# A nanobody against a Streptomycetaceae ricin B lectin domain protein

Target, a ricin B lectin domain-containing protein from Streptomycetaceae (possibly one domain of it): MKTAMRLTGTALASLALLAGTAGTGQAAGDNMTIRNANSGRCLSVPAASTGFAYLNQFHCGIYVDQVWKRVYAGDSGGKAWYKIVNVNSGLCLSVDAASQDDWALITQYPCGAPLYPDQYWRFEDYDARTGGDHIRNRNSNKCLAIADGSTAEAASAIQYSCGSWNDHYWKAVPQ

Starting binder, a 113-residue nanobody (VHH): DVQLVESGGGLVQPGGSLRLSCAASESIFSGNSMAWYRQGPGEQRELVAVILTDGDTFYADSVKGRFTISRDNAKNMVYLLMSNLRPEDTAVYYCNRDRGGPWGQGTQVTVSS

Here is the predicted structure of the unmutated complex.
């Protein structure tokens, strides 16, 4: 069972810095939940772990482990790619053992700059029907998905060959 | 079965060049990103370079611009061309798939005057 924690804004000290932070473009205001178009659930880290963990979907709420940010990682194959960093743990969305396989489990794992292409992701292939995007892995060229297309709480996040199934589409919802 | 055979190491003076080779079994190589790692004396093994199946490459900052990883998919071979070698490049060099399993024996590179 996940421990719910309120996100406490650190912006209280930022009044004097409003002009100073406007041009940086770093991290500020980039927080998001990542919501599965099939289930409506959020990509989550069980028990709000700050260590290595296998990821799942869980009902969206005020849970610190459901908050992610995109961090530009570099260009590859002529496109920009991003790390997807868990705000609670500081760890990166990754594929277990850098697997190329369908059904490989999705994890959070220490971010490896610049050498972990399984931590490079892009939102692409917007689908107007679901309102979501594929989230593609640079290493495997596969999509973030949910095992068996399940709508259940705690269903495992996996990678799978990209298709038009609803669980392959995700919405980045600003927080 | 899992087999990785690294070769091409040796003793070289600073500023010199070496080309490492890796013969990998099809089960390790086919369809996988491949990588070179190194382990210096008393150090942890570190990732040096990665090459994806489509030929795109990634390098550690310490070797960028000096090392080139390449692959020959027809021969299940991976290479590391090392140029402008420095004493700090001294290590045993290993190849594997990205975050792979069993390791080969490695090949020793020693950069010394």
């Amino acid at each position: 069972m996940k421990t719910a924690m309120r996100l406490t804004g650190t912006a209280l000290a930022s009044l004097a810095l409003l002009a100073g932070t406007a041009g940086t473009g770093q991290a500020a205001g980039d927080n998001m939940t990542i919501r599965n178009a099939n289930s409506g659930r959020c990509l989550s880290v069980p028990a709000a772990s700050t260590g290595f963990a296998y990821l799942n979907q869980f009902h969206c709420g005020i849970y610190v482990d459901q908050v992610w940010k995109r961090v530009y990682a570099g260009d590859s194959g002529g496109k920009a790619w991003y790390k997807i960093v868990n705000v609670n743990s500081g760890l990166c969305l990754s594929v277990d053992a850098a697997s190329q396989d369908d059904w490989a489990l999705i994890t959070q794992y220490p971010c490896g700059a610049p050498l972990y292409p399984d931590q490079y992701w892009r939102f692409e292939d917007y689908d107007a029907r679901t309102g979501g995007d594929h989230i593609r892995n640079r290493n495997s060229n596969k999509c973030l998905a949910i095992a068996d297309g399940s709508t259940a709480e705690a269903a495992s996040a996996i990678q799978y060959s990209c298709g038009s199934w609803n669980d392959h589409y995700w919405k980045a919802v600003p927080q | 079965d899992v087999q990785l055979v690294e070769s091409g190491g040796g003793l070289v003076q600073p500023g010199g060049s070496l080309r490492l080779s890796c013969a990998a079994s099809e089960s390790i190589f086919s369809g996988n990103s491949m990588a070179w790692y190194r382990q210096g004396p008393g150090e942890q093994r570190e990732l040096v370079a990665v090459i994806l199946t489509d030929g795109d490459t990634f390098y550690a900052d310490s070797v960028k611009g000096r090392f080139t990883i390449s692959r020959d998919n027809a021969k299940n071979m991976v290479y590391l061309l090392m140029s402008n070698l420095r004493p700090e490049d001294t290590a045993v060099y290993y190849c594997n798939r990205d975050r792979g399993g069993p390791w080969g024996q490695g090949t020793q590179v020693t950069v010394s005057s």

The site lay mostly on target loops, including A97–D101, P114–P117, R138–N139 and G77, with S76 and Y120 in strands. Residues are numbered sequentially along each chain, not by an antibody scheme.

All structures and binding outcomes here were computed, and none was measured. Each candidate was made from the parent, the best design up to that point, and compared with it. The starting nanobody had no reliably modelled placement on the target.

## CDR2 and CDR3

The first candidate, with D54K and Y59I in CDR2, came out behind in the prediction. Neither it nor the parent docked convincingly, so contacts could not explain the difference.

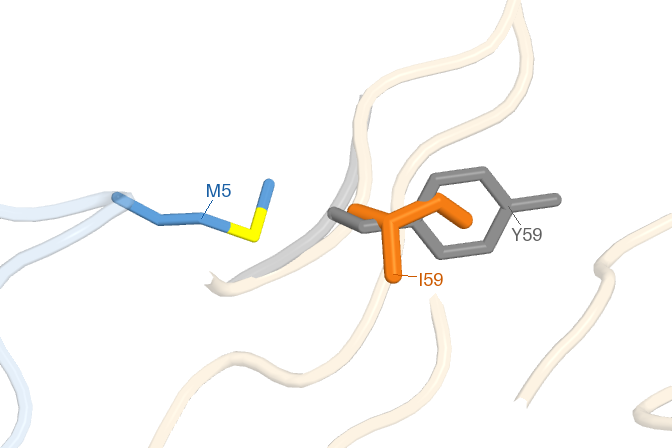
Y59I near target M5, with the old side chain in gray, the new one in orange and target residues in blue, as in all close-ups. These views use one predicted model apiece and draw its polar contacts as dashes; only those that persist from model to model count as bonds in the text.

T53S in CDR2, with D98Q and R99W in CDR3, came out far ahead in the prediction and became the parent. A defined interface appeared, in which W99 packed against target A97 and Y116 and formed a backbone-to-backbone hydrogen bond with A97. Q98 only grazed target A97–S99, and S53 made no lasting contact. A large aromatic ring plausibly suited this nonpolar patch, although the three edits were not separated.

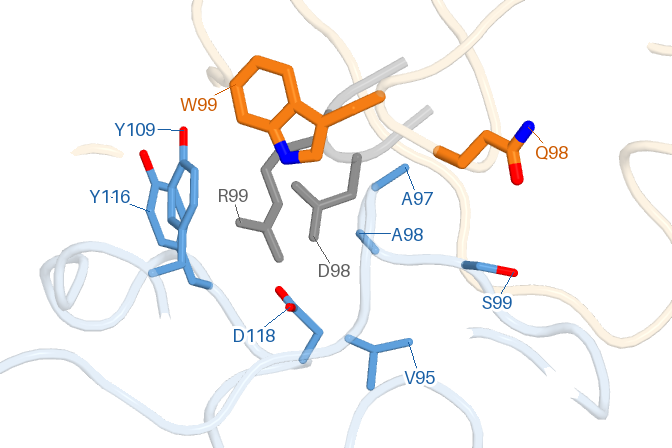
R99W and D98Q beside target A97, A98, S99 and Y116.

D56H, F58M and Y59M together put the next candidate far behind in the prediction, with no dependable docking. In the parent, D56 formed a salt bridge with target R138 and hydrogen bonds to S76 and the G77 backbone. F58 lay against target L115, P117 and Y120, while Y59 just brushed L115. Losing both a negative charge and an aromatic ring probably cost more than the edit at 59.

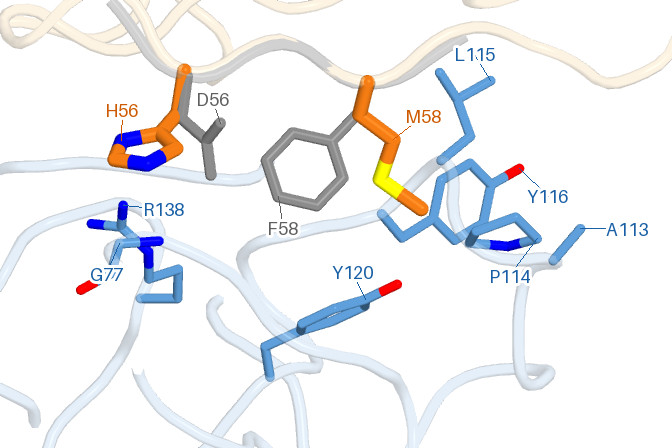
F58M and D56H among target G77, L115, Y120 and R138.

## Around the target's A97–D101 loop

S33N in CDR1 with R97K in CDR3 finished about level in the prediction, and the parent stayed. Like the serine, N33 hydrogen-bonded to target Q100 and N139. K97 lost the arginine's salt bridge to target D101 and its backbone bond to Q100. The nanobody shifted, gaining contacts through G31, A60 and Q98 and losing others through N32, L47 and V50, which may have balanced out.

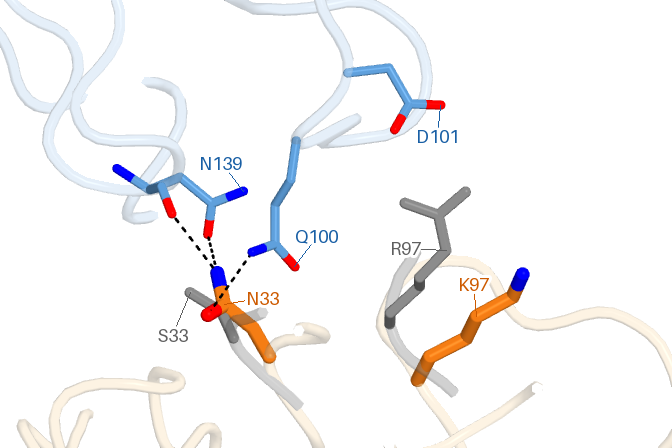
S33N and R97K with target Q100, D101 and N139.

G100N in CDR3 came out ahead in the prediction and was carried forward. The glycine had hardly reached target A97, whereas the asparagine packed against it. Binder Q98 also gained packing on target S99 and a hydrogen bond to the backbone of target Q100. Replacing a flexible glycine may have helped settle CDR3 against this loop.

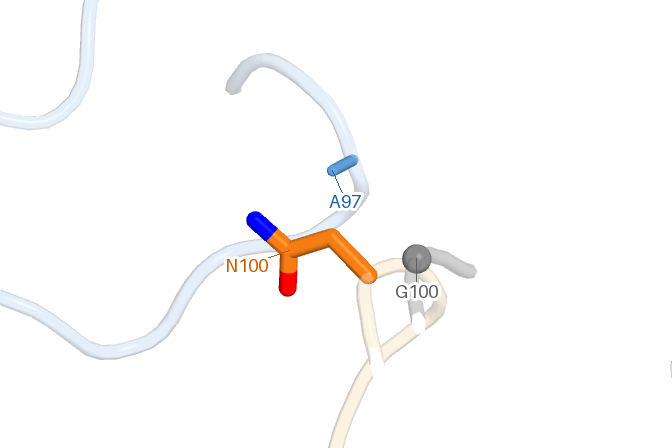
G100N next to target A97.

## The CDR2 face and its neighbours

Y59R left the prediction essentially unchanged and was not kept. Tyrosine and arginine both only skimmed target L115, suggesting that this side chain contributed little.

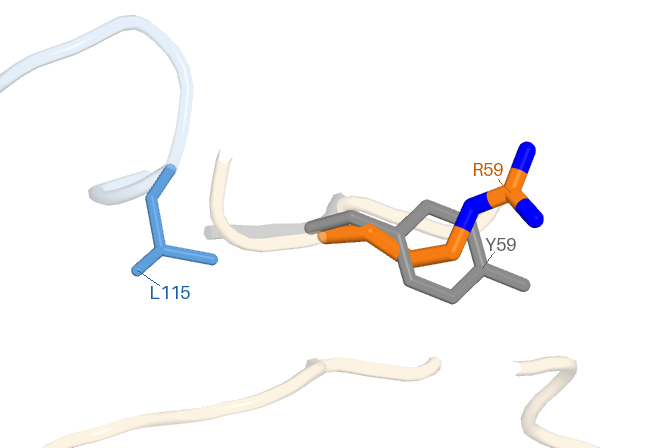
Y59R next to target L115.

With F58L and W99R, the candidate fell far behind in the prediction. Of the phenylalanine's three target partners, L58 kept only P117. R99 retained the backbone bond and packing with target A97, and added packing on A98 and a salt bridge to D118. However, the nanobody shifted, and S33 and Q98 each lost a hydrogen bond to target Q100. The new charge pair evidently did not offset the removal of two aromatic side chains, whose separate costs were unknown.

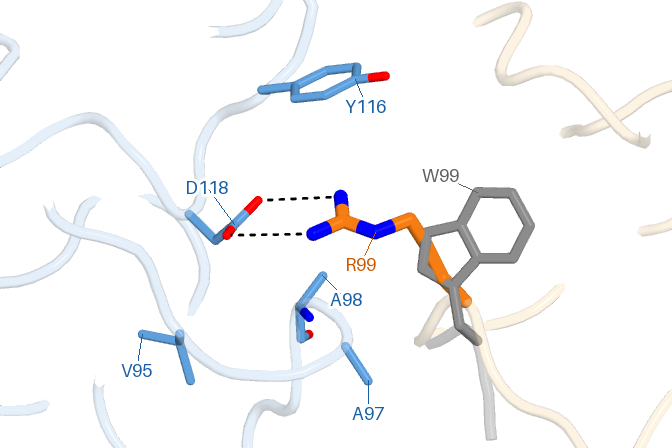
W99R among target A97, A98, Y116 and D118.

L52K, F58Y and Q98L came out far behind in the prediction, and the model no longer placed the nanobody reliably. L52 had packed against target P117 and R138, so a lysine there would bring a positive charge close to the arginine. That was a plausible cause, but the ring at 58 also changed, and leucine could not reproduce the polar side chain of Q98.

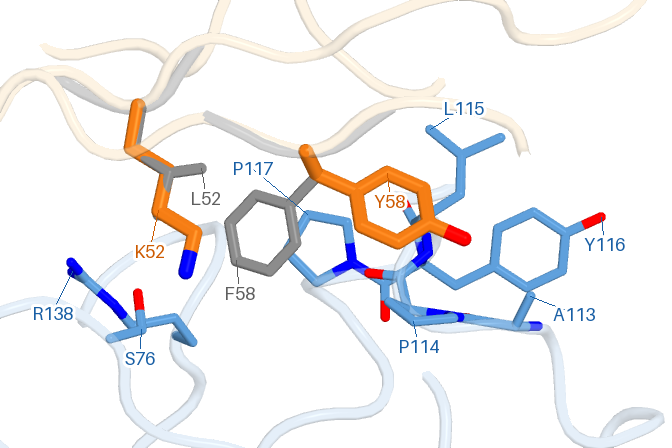
F58Y and L52K near target S76, L115, P117 and R138.

L52A alone also landed far behind in the prediction, without a settled binding mode. Alanine added no charge or bulk, so the likely cause was the lost nonpolar packing against target P117 and R138.

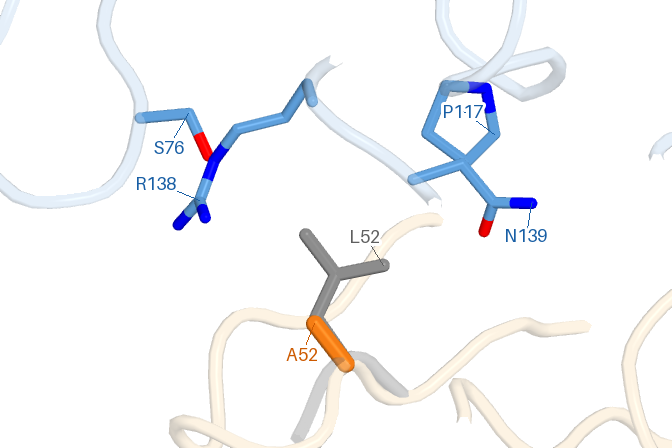
L52A facing target P117 and R138.

The candidate carrying V50L, D56N and N100F trailed far behind in the prediction and lost its defined placement. V50 had rested on target P117 and N100 on target A97, and larger residues may have crowded either spot. Asparagine at 56 kept the aspartate's shape but lacked the charge to pair with target R138. No single edit could be blamed.

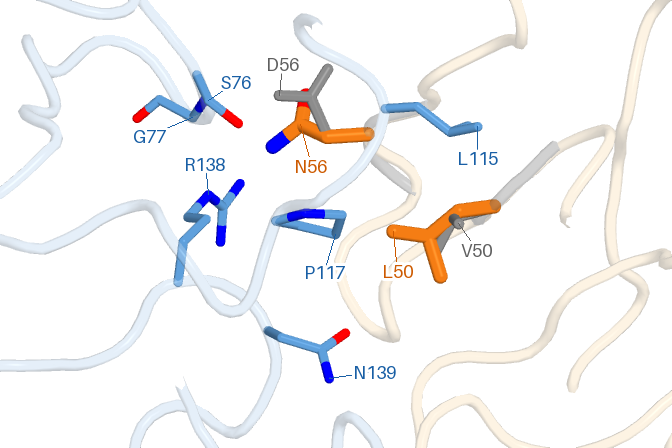
D56N and V50L near target S76, G77, P117 and R138.

V50F, D54E and D56Y likewise came out far behind in the prediction, with no clear docking. In the parent, D54 and D56 both formed salt bridges with target R138. These edits lengthened one acid, replaced the other with a neutral ring, and put another ring where the small valine had met target P117. Disturbed charge pairing and crowding were both possible causes.

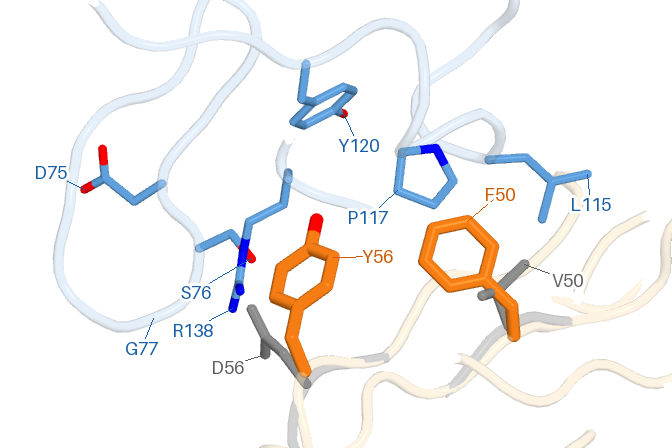
D56Y and V50F near target S76, G77, P117 and R138.

F58Y by itself came out behind in the prediction. The tyrosine still packed on target L115, P117 and Y120, and added a hydrogen bond to S76. Meanwhile D56 lost its packing on target S76, and Q98 lost its contacts with target S99 and Q100. The hydroxyl may have disturbed the fit by more than its new bond was worth.

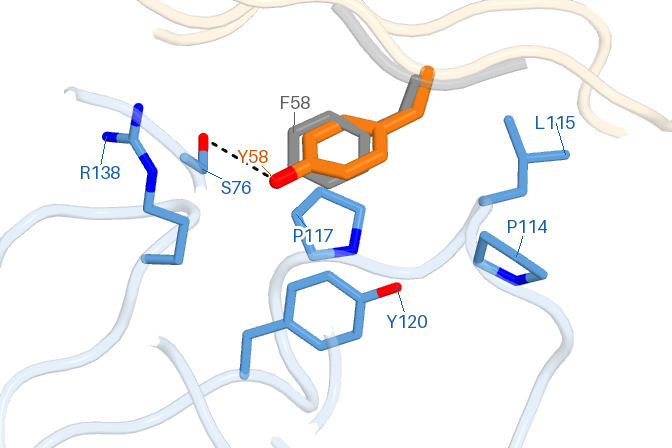
F58Y among target S76, L115, P117 and Y120.

L52N dropped the candidate far behind in the prediction, leaving its placement uncertain. Asparagine is close to leucine in size but polar. Together with the alanine and lysine results, this suggested that target P117 and R138 needed a partner with both reach and nonpolar character.

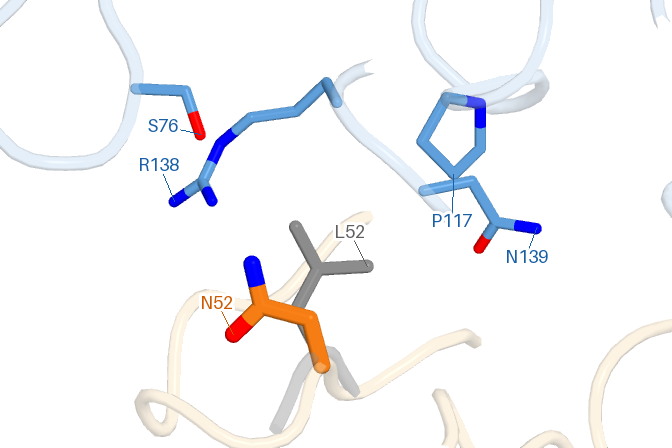
L52N facing target P117 and R138.

L52N combined with D56G and Y59L was also far behind in the prediction, again with no reliable docking. Glycine removed the side chain that had engaged target S76, G77 and R138. Since L52N alone had done comparable damage, little could be learned about the other two edits.

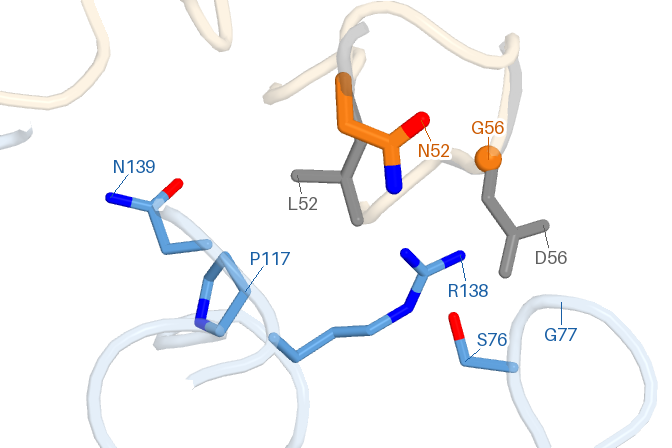
L52N and D56G near target S76, G77, P117 and R138.

## Positions 57, 59, 97 and 98

Y59P with R97K came out about even in the prediction, so the parent was retained. P59 remained at the fringe of target L115, and this time K97 kept both the salt bridge to target D101 and the backbone bond to Q100. Binder A60 gained packing on target L115, while D56 lost its packing on target S76. Lysine thus appeared able to stand in for arginine.

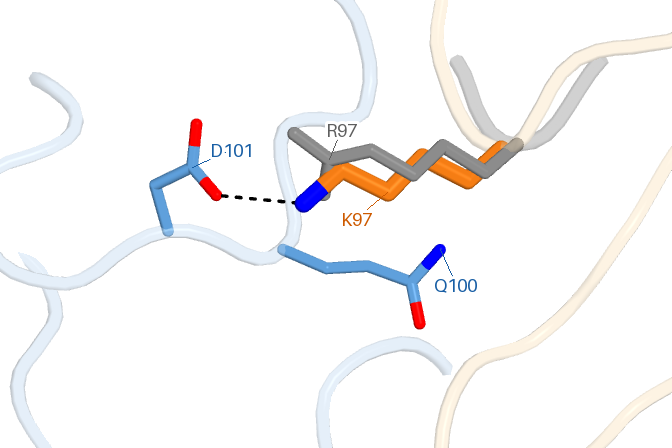
R97K with target Q100 and D101.

T57A and Q98D came out ahead in the prediction, and both were kept. Position 57 had no persistent target contact before or after. D98 gave up the glutamine's contacts with target S99 and Q100 and sat near the like-charged target D101. Binder D56 and N100 also lost their packing on target S76 and A97, respectively. The contacts did not explain the gain, and neither edit was tested alone.

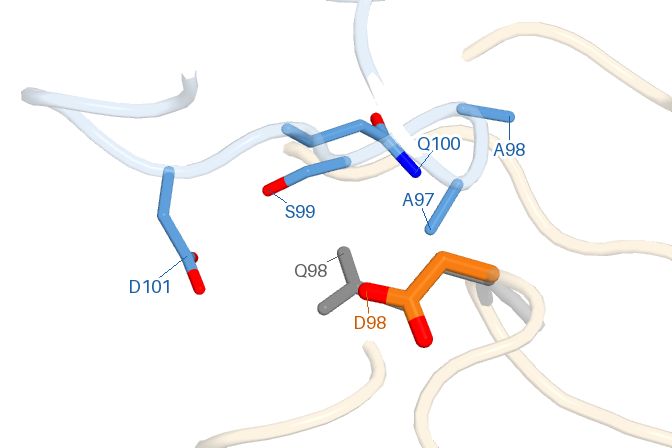
Q98D beside target S99, Q100 and D101.

## The resulting interface

That candidate was the best overall, far ahead of the start in the prediction and with a confidently modelled interface. Position 98 had returned to aspartate, leaving T53S, T57A, R99W and G100N as the net edits.

Final design: DVQLVESGGGLVQPGGSLRLSCAASESIFSGNSMAWYRQGPGEQRELVAVILSDGDAFYADSVKGRFTISRDNAKNMVYLLMSNLRPEDTAVYYCNRDWNGPWGQGTQVTVSS

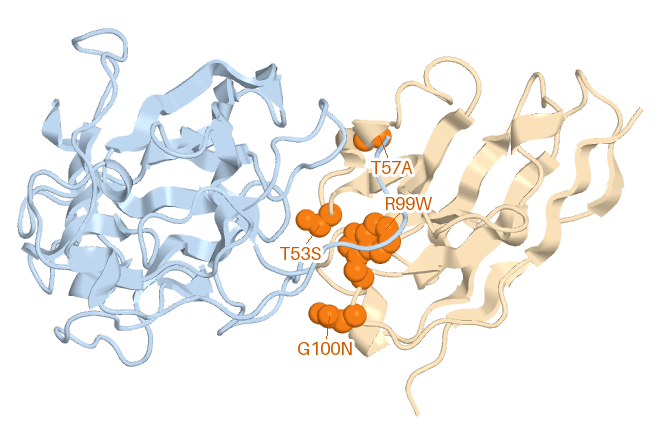
The whole final complex, with the target in pale blue, the binder in pale orange and side chains that differ from the start as orange spheres.

## What the target wants from a binder

The predictions favored a nonpolar surface over target L115–P117 and Y120, supplied by binder L47, V50, L52 and F58. The clearest evidence came from single edits: leucine at 52 far outperformed alanine and asparagine, and phenylalanine at 58 beat tyrosine. They also favored keeping D54 and D56 against target R138 and a small valine at 50, although these positions changed only alongside others.

Along the target's A97–D101 loop, the favored designs had tryptophan at 99 and asparagine rather than glycine at 100. A small hydrogen-bonding residue at 33 met target Q100 and N139, and a basic residue at 97 could pair with target D101. Position 59 tolerated very different side chains.

The predictions argued against shrinking L52 or making it polar, removing the acid at 56, enlarging V50, and giving up the aromatic rings at 58 and 99. An added hydrogen bond or salt bridge did not by itself ensure better predicted binding.